User: The target is a bacterial acetyltransferase of the GNAT family: MQATTTDLTKIITLKLAMFEAAGVANLLADNAASIILDDYLKMYAEGTATHFIAREGDEIIAIAGAFIKNDLPYRYFKNPVYGFIGDVYTRPDCRRRGLATSLTHRVLDWFRGQGITEVRLLASKEAAPIYKELGFRYNDEMVLELNS

The starting design is a 90-residue minibinder: PPEPSAETRAEFARLKAEAQEALDALAEVPPDSPEDEFEYDMAYEVLPRFLEEPDVREPHALRMLRIIINVARGARADILASIERRRRAQ

The two are predicted to dock like this:
């Protein structure tokens, strides 16, 4: 189901659990939860973000986020914005039930309703096969880390 | 672009008052676990700042106030439900 704004603090709690499960929580600022809530309030008010959730009882057990982005201003493109799928997380005890795939389909439908024609995401090695089956392909983006 | 109507300014004032009531109600909740304290602290660190000098002329001003109300009430409901579940499990 589509989330309402009453779900935001729980959604952010699950987003942070996703970072912990991926072993990258050390990348987060000390006040990351507050920064994320601040950002999501603004995006939700603008209509540029939403989430889809799965519940069991009163517990949210899986989430998928949809974000409309324009952080690289390709204003000379016909469609200068793109959709980004983030916050894809399922509680460990609720995995292998097709929840991530189901919620991703909901996100894609929402993007279609917004007129979005290009969707991007960052996939772990474990998730990549699911997204390839949905029609995602790698692009030419390259990464260089400039550590001190 | 036209200035906000008197009706819009009245609705803004009403929503601002309701948002403050929702925050006050959240502040009364006694979180008793790290998970509940985390959710409480996240909401309470952020939401009051949006009620300091809010501007009815900002884009989406009314929608933002409705969102603040919902977030405060959602966090409160989650924490109260969590407290009750732990109490029943004892």

Where do they meet?

Model: Mostly along the target's helices. On binder helix 2, F38 and M42 cover a patch formed by target T9, I12, L16, A33 and L37. Binder V46, L47 and F50 follow the target from S34 to K42, and binder R49 forms a salt bridge with target D38. Binder H60, in a loop, joins R63, M64 and I67 of helix 3 around target A45, while binder N70 and V71 meet target T5.

All structures and effects here are computed rather than measured, each effect coming from a comparison of predicted interfaces.

User: Call the best design so far the parent. What happens with F to N at position 38, V to Y at 71 and G to Q at 74?

Model: The predicted effect is strongly negative. In the parent, F38 lies against target L16 and A33, V71 against target T5 and L8, and G74 grazes target T6. The variant cannot be placed reliably, and no single mutation can be blamed.

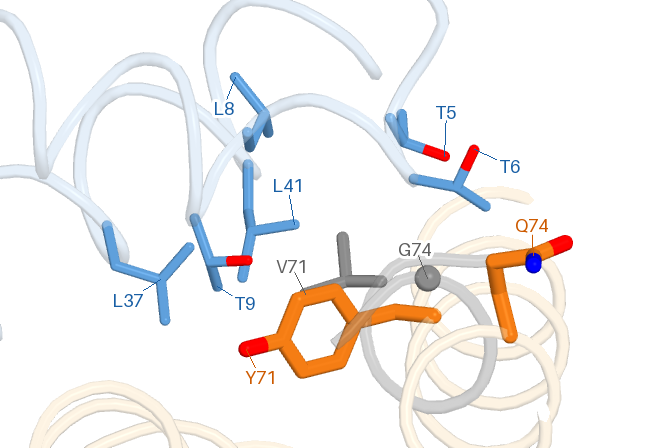
V to Y at position 71 and G to Q at 74 near target T5, T6 and L8, with old side chains gray, new ones orange and target residues blue. Dashes in these pictures mark polar contacts in a single prediction; only those that persist from model to model count as bonds in the text.

User: What about M to Y at position 42?

Model: This is expected to reduce affinity greatly. Tyrosine reaches target T9, I12, A33 and L37, as methionine does. Binder D78 gains a salt bridge to target K10, but binder E45, L47 and V71 lose packing against target S34, L41 and T5, respectively. The rigid ring may shift how the helices sit.

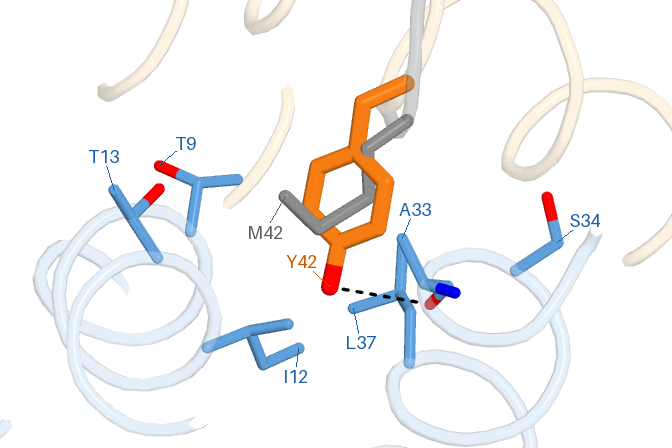
M to Y at position 42, beside target T9, I12, A33 and L37.

User: And M to V at position 64?

Model: The variant is predicted to bind more weakly. Methionine spans target L41, K42 and A45, whereas valine only brushes A45, probably for lack of reach. Among other shifts, binder R63 moves its hydrogen bond from the backbone of target Y44 to that of A45.

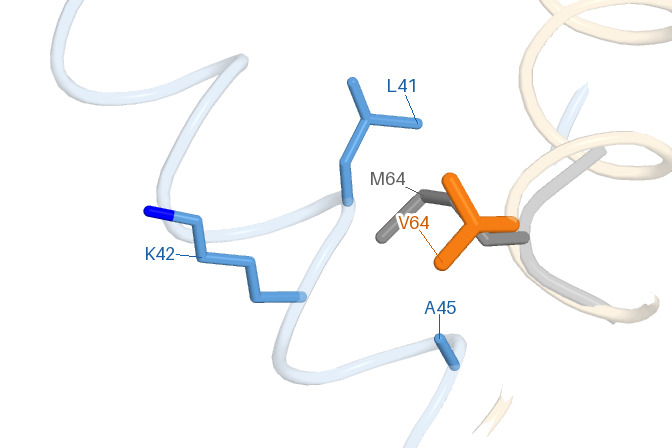
M to V at position 64, with target L41, K42 and A45.

User: How does M to F at position 42 fare?

Model: A large drop in affinity is expected. Methionine fits among target T9, I12, A33 and L37, but phenylalanine yields no dependable binding arrangement. Both are hydrophobic, so that property alone seems insufficient here.

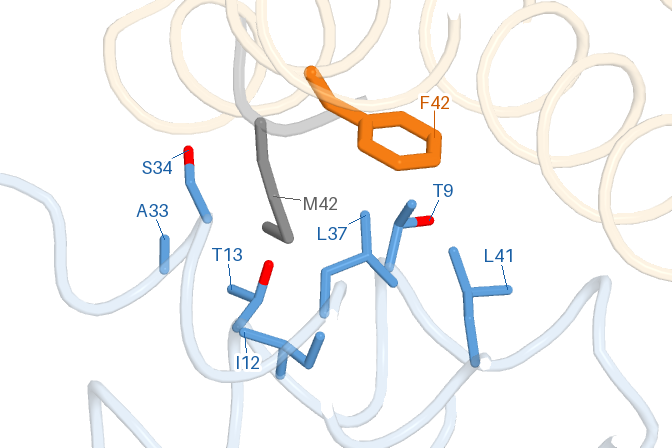
M to F at position 42, among target T9, I12, A33 and L37.

User: What does V to H at position 46 do?

Model: It has a strongly negative predicted effect. Valine touches target S34, L37 and D38, while histidine keeps only S34, and binder M42 loses target A33 and L37. A larger, more polar ring plausibly disrupts the packing around that leucine.

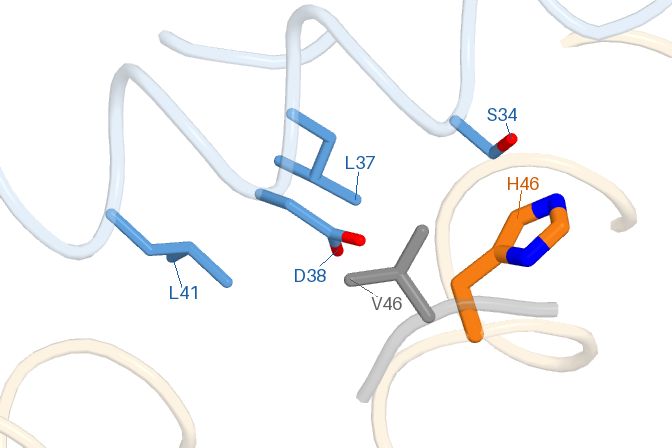
V to H at position 46, facing target S34, L37 and D38.

User: Suppose the step is V to N at position 71.

Model: Binding is predicted to be much weaker. Valine rests against target T5 and L8, and the variant's placement is uncertain. Asparagine is not much bigger, so its polar amide may simply be a poor partner for their methyl groups.

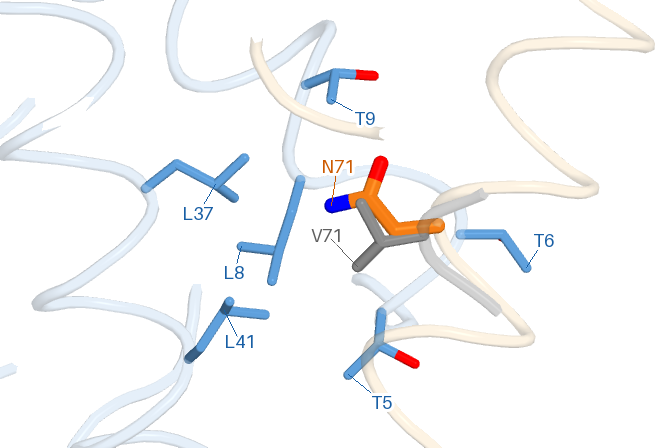
V to N at position 71, overlaid on the parent's pose near target T5 and L8.

User: What about M to Y at position 42, E to D at 45 and I to K at 83?

Model: Together they are expected to reduce affinity sharply. The parent's M42 covers the patch around target I12, its E45 hydrogen-bonds to target S34, and its I83 has no consistent target contact. Aspartate shortens the reach of the acid, but without a trustworthy complex the cause stays open.

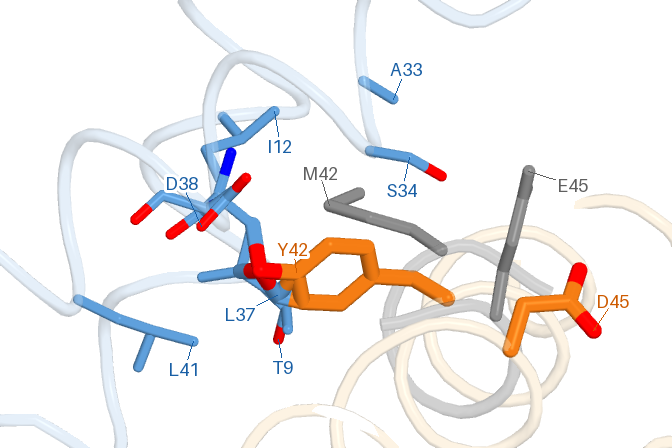
M to Y at position 42 and E to D at 45, near target I12, S34 and L37.

User: And I to T at position 67?

Model: The predicted effect is large and negative. Isoleucine bridges target T5, Y44 and A45, linking separate helices. Threonine gives no reliable docking, perhaps because it offers too little hydrocarbon to fill that space.

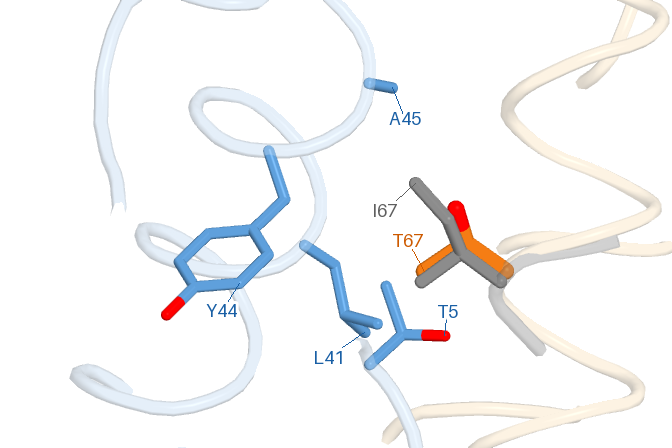
I to T at position 67, with target T5, Y44 and A45.

User: What follows from L to W at position 47?

Model: The design is predicted to bind far more weakly. Leucine meets target L41, a natural hydrophobic pairing. Tryptophan may be too bulky there, although the variant is too uncertainly placed to show a clash.

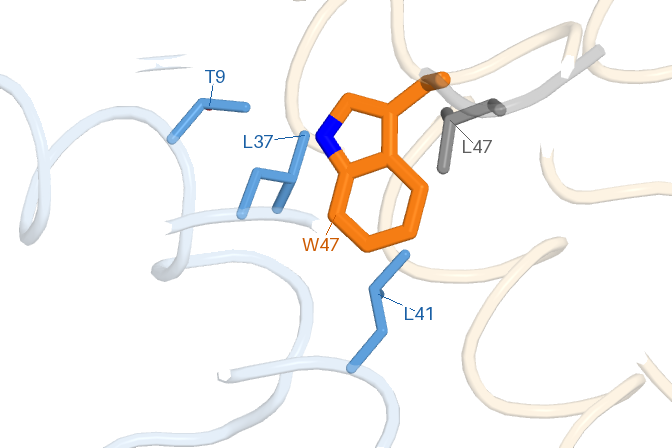
L to W at position 47, overlaid on the parent's pose beside target L37 and L41.

User: How about M to Y at position 42, E to G at 52 and P to A at 54?

Model: This step is expected to enhance affinity, and the variant becomes the parent. Y42 keeps methionine's partners and adds target S34. Binder L47 gains target L37, and binder D78 gains a hydrogen bond to target T9 and a salt bridge to K10. Binder F38 lets go of target A33, and binder E39 of target T9.

Binder positions 52 and 54 make no lasting target contact before or after, yet the tyrosine alone is unfavorable. One or both mutations may adjust the end of helix 2 and the following loop to accommodate the ring, though the contacts do not establish this.

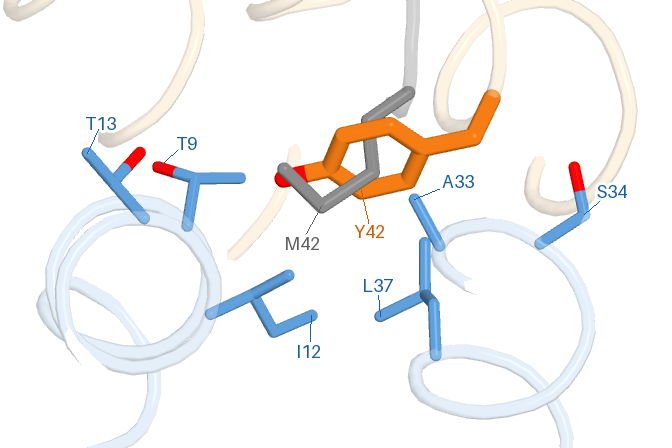
M to Y at position 42, surrounded by target T9, I12, A33, S34 and L37.

User: On that parent, what does E to R at position 39 do?

Model: The predicted effect is positive, so R39 is carried forward too. On helix 2, glutamate's hydrogen bond to target T13 gives way to arginine packing against the same residue, while binder L47 loses target L37. The longer chain or reversed charge may suit this spot, but no new salt bridge appears to explain the gain.

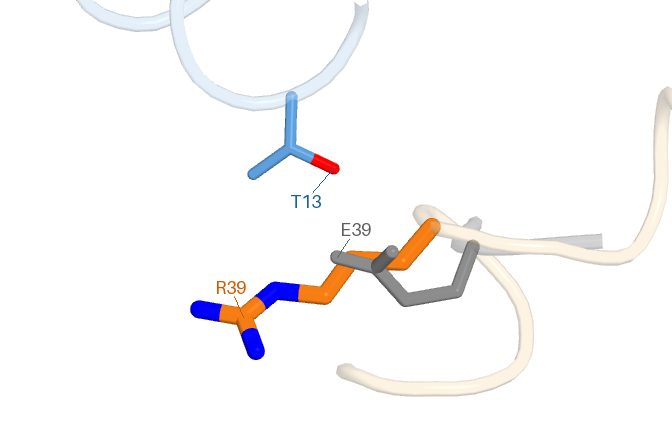
E to R at position 39, next to target T13.

User: What about Y to F at position 42, R to L at 63 and A to Y at 75?

Model: Predicted affinity falls steeply. In the parent, Y42 covers the patch around target I12, R63 hydrogen-bonds to the backbone of target Y44, and A75 skims target T9. Leucine's side chain cannot make that bond, but the new interface is unresolved and the mutations' shares are unknown.

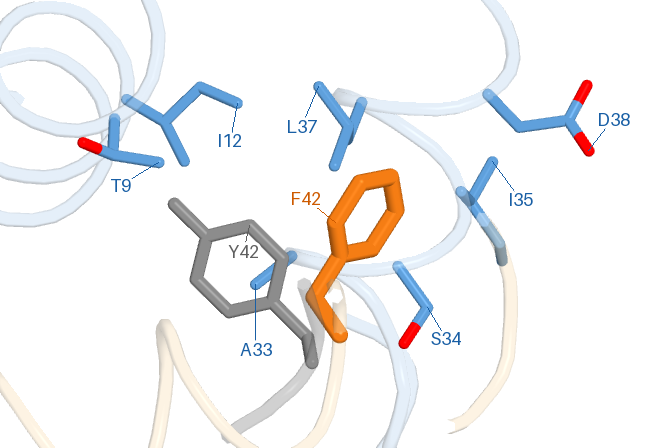
Y to F at position 42, overlaid on the parent's pose near target I12, S34 and L37.

User: And I to V at position 67?

Model: That is expected to reduce affinity greatly. Isoleucine contacts target T5, Y44 and A45, and with one carbon fewer no convincing complex emerges. Since both valine and threonine fare badly, side-chain length seems to matter here.

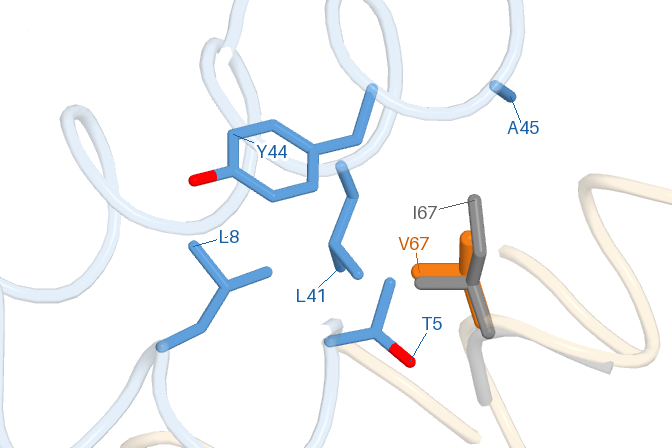
I to V at position 67, near target T5, Y44 and A45.

User: What happens with F to Y at position 50, H to I at 60 and V to H at 71?

Model: Their predicted effect is strongly negative. The parent's F50 lies across target D38, L41 and K42, its H60 hydrogen-bonds to the backbone of target A45, and its V71 meets target T5 and L8. Added polarity at packing sites or loss of that bond could contribute, but the variant's contacts cannot be read with confidence.

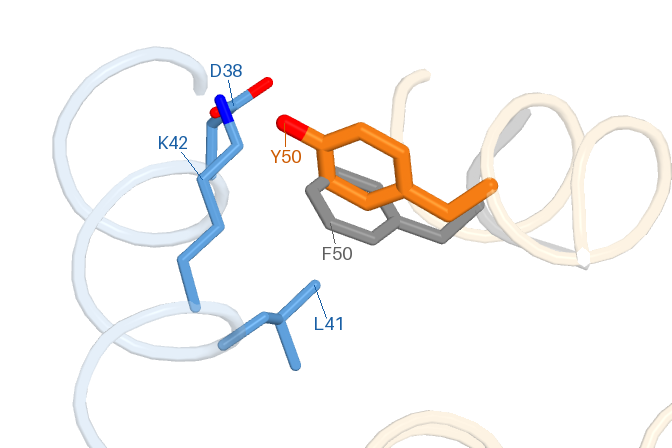
F to Y at position 50, overlaid on the parent's pose with target D38, L41 and K42.

User: What does Y to F at position 42 do by itself?

Model: The variant is predicted to bind more weakly. Phenylalanine retains target A33 and L37 but loses T9, I12 and S34. Its neighbors rearrange: binder F38 gains target T13 and A33, and binder R39 moves from target T13 to T9. Tyrosine's hydroxyl therefore appears to help seat the ring in this partly polar patch, though no hydrogen bond from it is modelled.

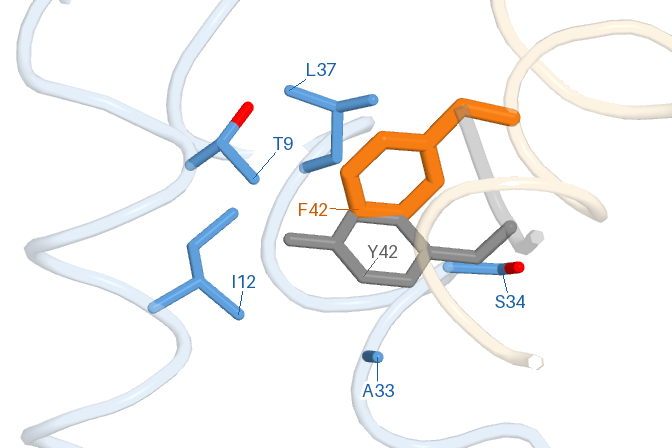
Y to F at position 42, with target T9, I12, A33, S34 and L37.

User: How about R to H at position 39, V to Y at 46 and V to Y at 71?

Model: Much weaker binding is expected. The parent's R39 touches target T13, its V46 target S34 and L37, and its V71 target T5 and L8. Tyrosines might crowd the valine sites, but the variant has no well-defined placement to confirm that.

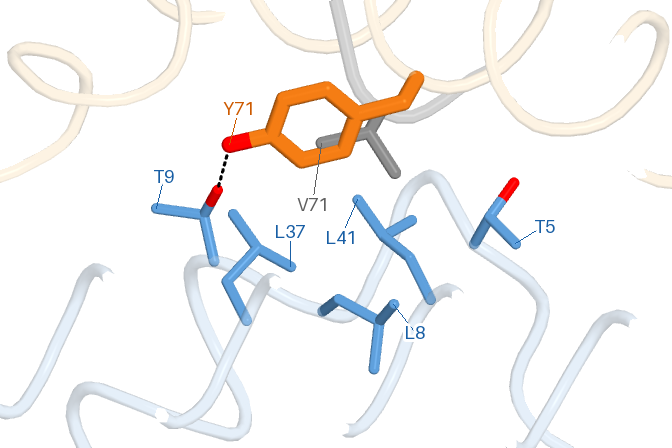
V to Y at position 71, beside target T5, L8 and T9.

User: And F to I at position 38, E to I at 45 and L to V at 47?

Model: The predicted effect is negative by a wide margin. In the parent, F38 meets target L16, E45 only grazes target S34, and L47 meets target L41. The replacements are all beta-branched and could destabilize helix 2, though no reliable complex is available to judge from.

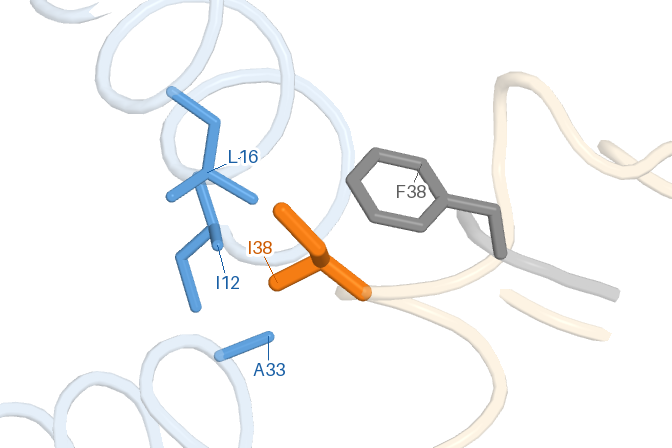
F to I at position 38, overlaid on the parent's pose near target I12, L16 and A33.

User: What about F to L at position 38, H to R at 60 and N to L at 70?

Model: This combination is predicted to bind far more weakly. It replaces the ring against target L16 and the side chains that hydrogen-bond to target A45 and T5. Any of these could matter, and the new contacts are too uncertain to say which.

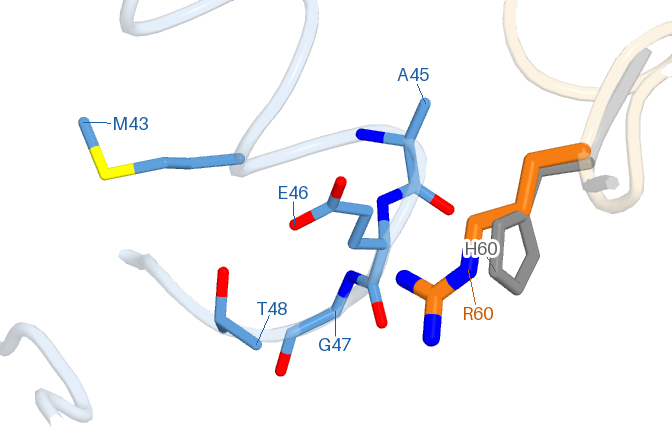
H to R at position 60, overlaid on the parent's pose beside target A45, E46 and G47.

User: Which design comes out best overall?

Model: It carries E to R at position 39, M to Y at 42, E to G at 52 and P to A at 54. Its interface is modelled with confidence, and it is predicted to bind much more tightly than the start.

Its sequence is: PPEPSAETRAEFARLKAEAQEALDALAEVPPDSPEDEFRYDYAYEVLPRFLGEADVREPHALRMLRIIINVARGARADILASIERRRRAQ

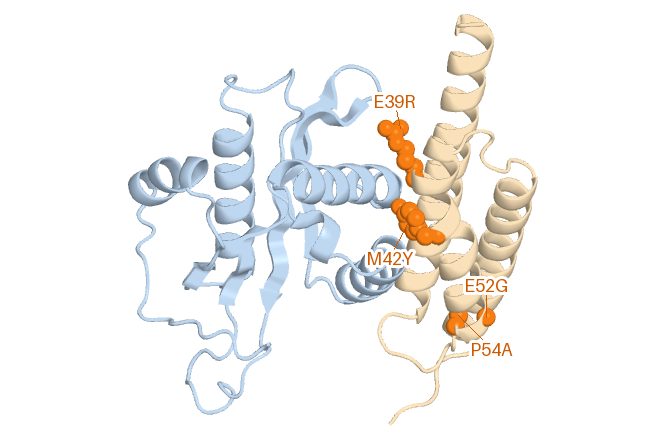
The whole final complex, with the target pale blue, the binder pale orange and side chains that differ from the start as orange spheres.

User: What does this target want from a binder?

Model: The predictions favor a closely fitted hydrophobic face across helices 2 and 3. Single mutations support compact, nonpolar V46 and V71, leucine over tryptophan at 47, and the reach of M64 and I67. They also favor arginine over glutamate at binder position 39, beside target T13. Tyrosine suits binder position 42 better than phenylalanine, but is favorable only in designs that also carry G52 and A54.

The best design keeps its aromatic F38 and F50, hydrogen bonds from H60, R63 and N70, and salt bridges from R49 and D78 to target D38 and K10, although no step isolates their contributions. The predictions argue against rings at binder positions 46, 47 and 71, a polar side chain at 71, and shorter side chains at 64 and 67.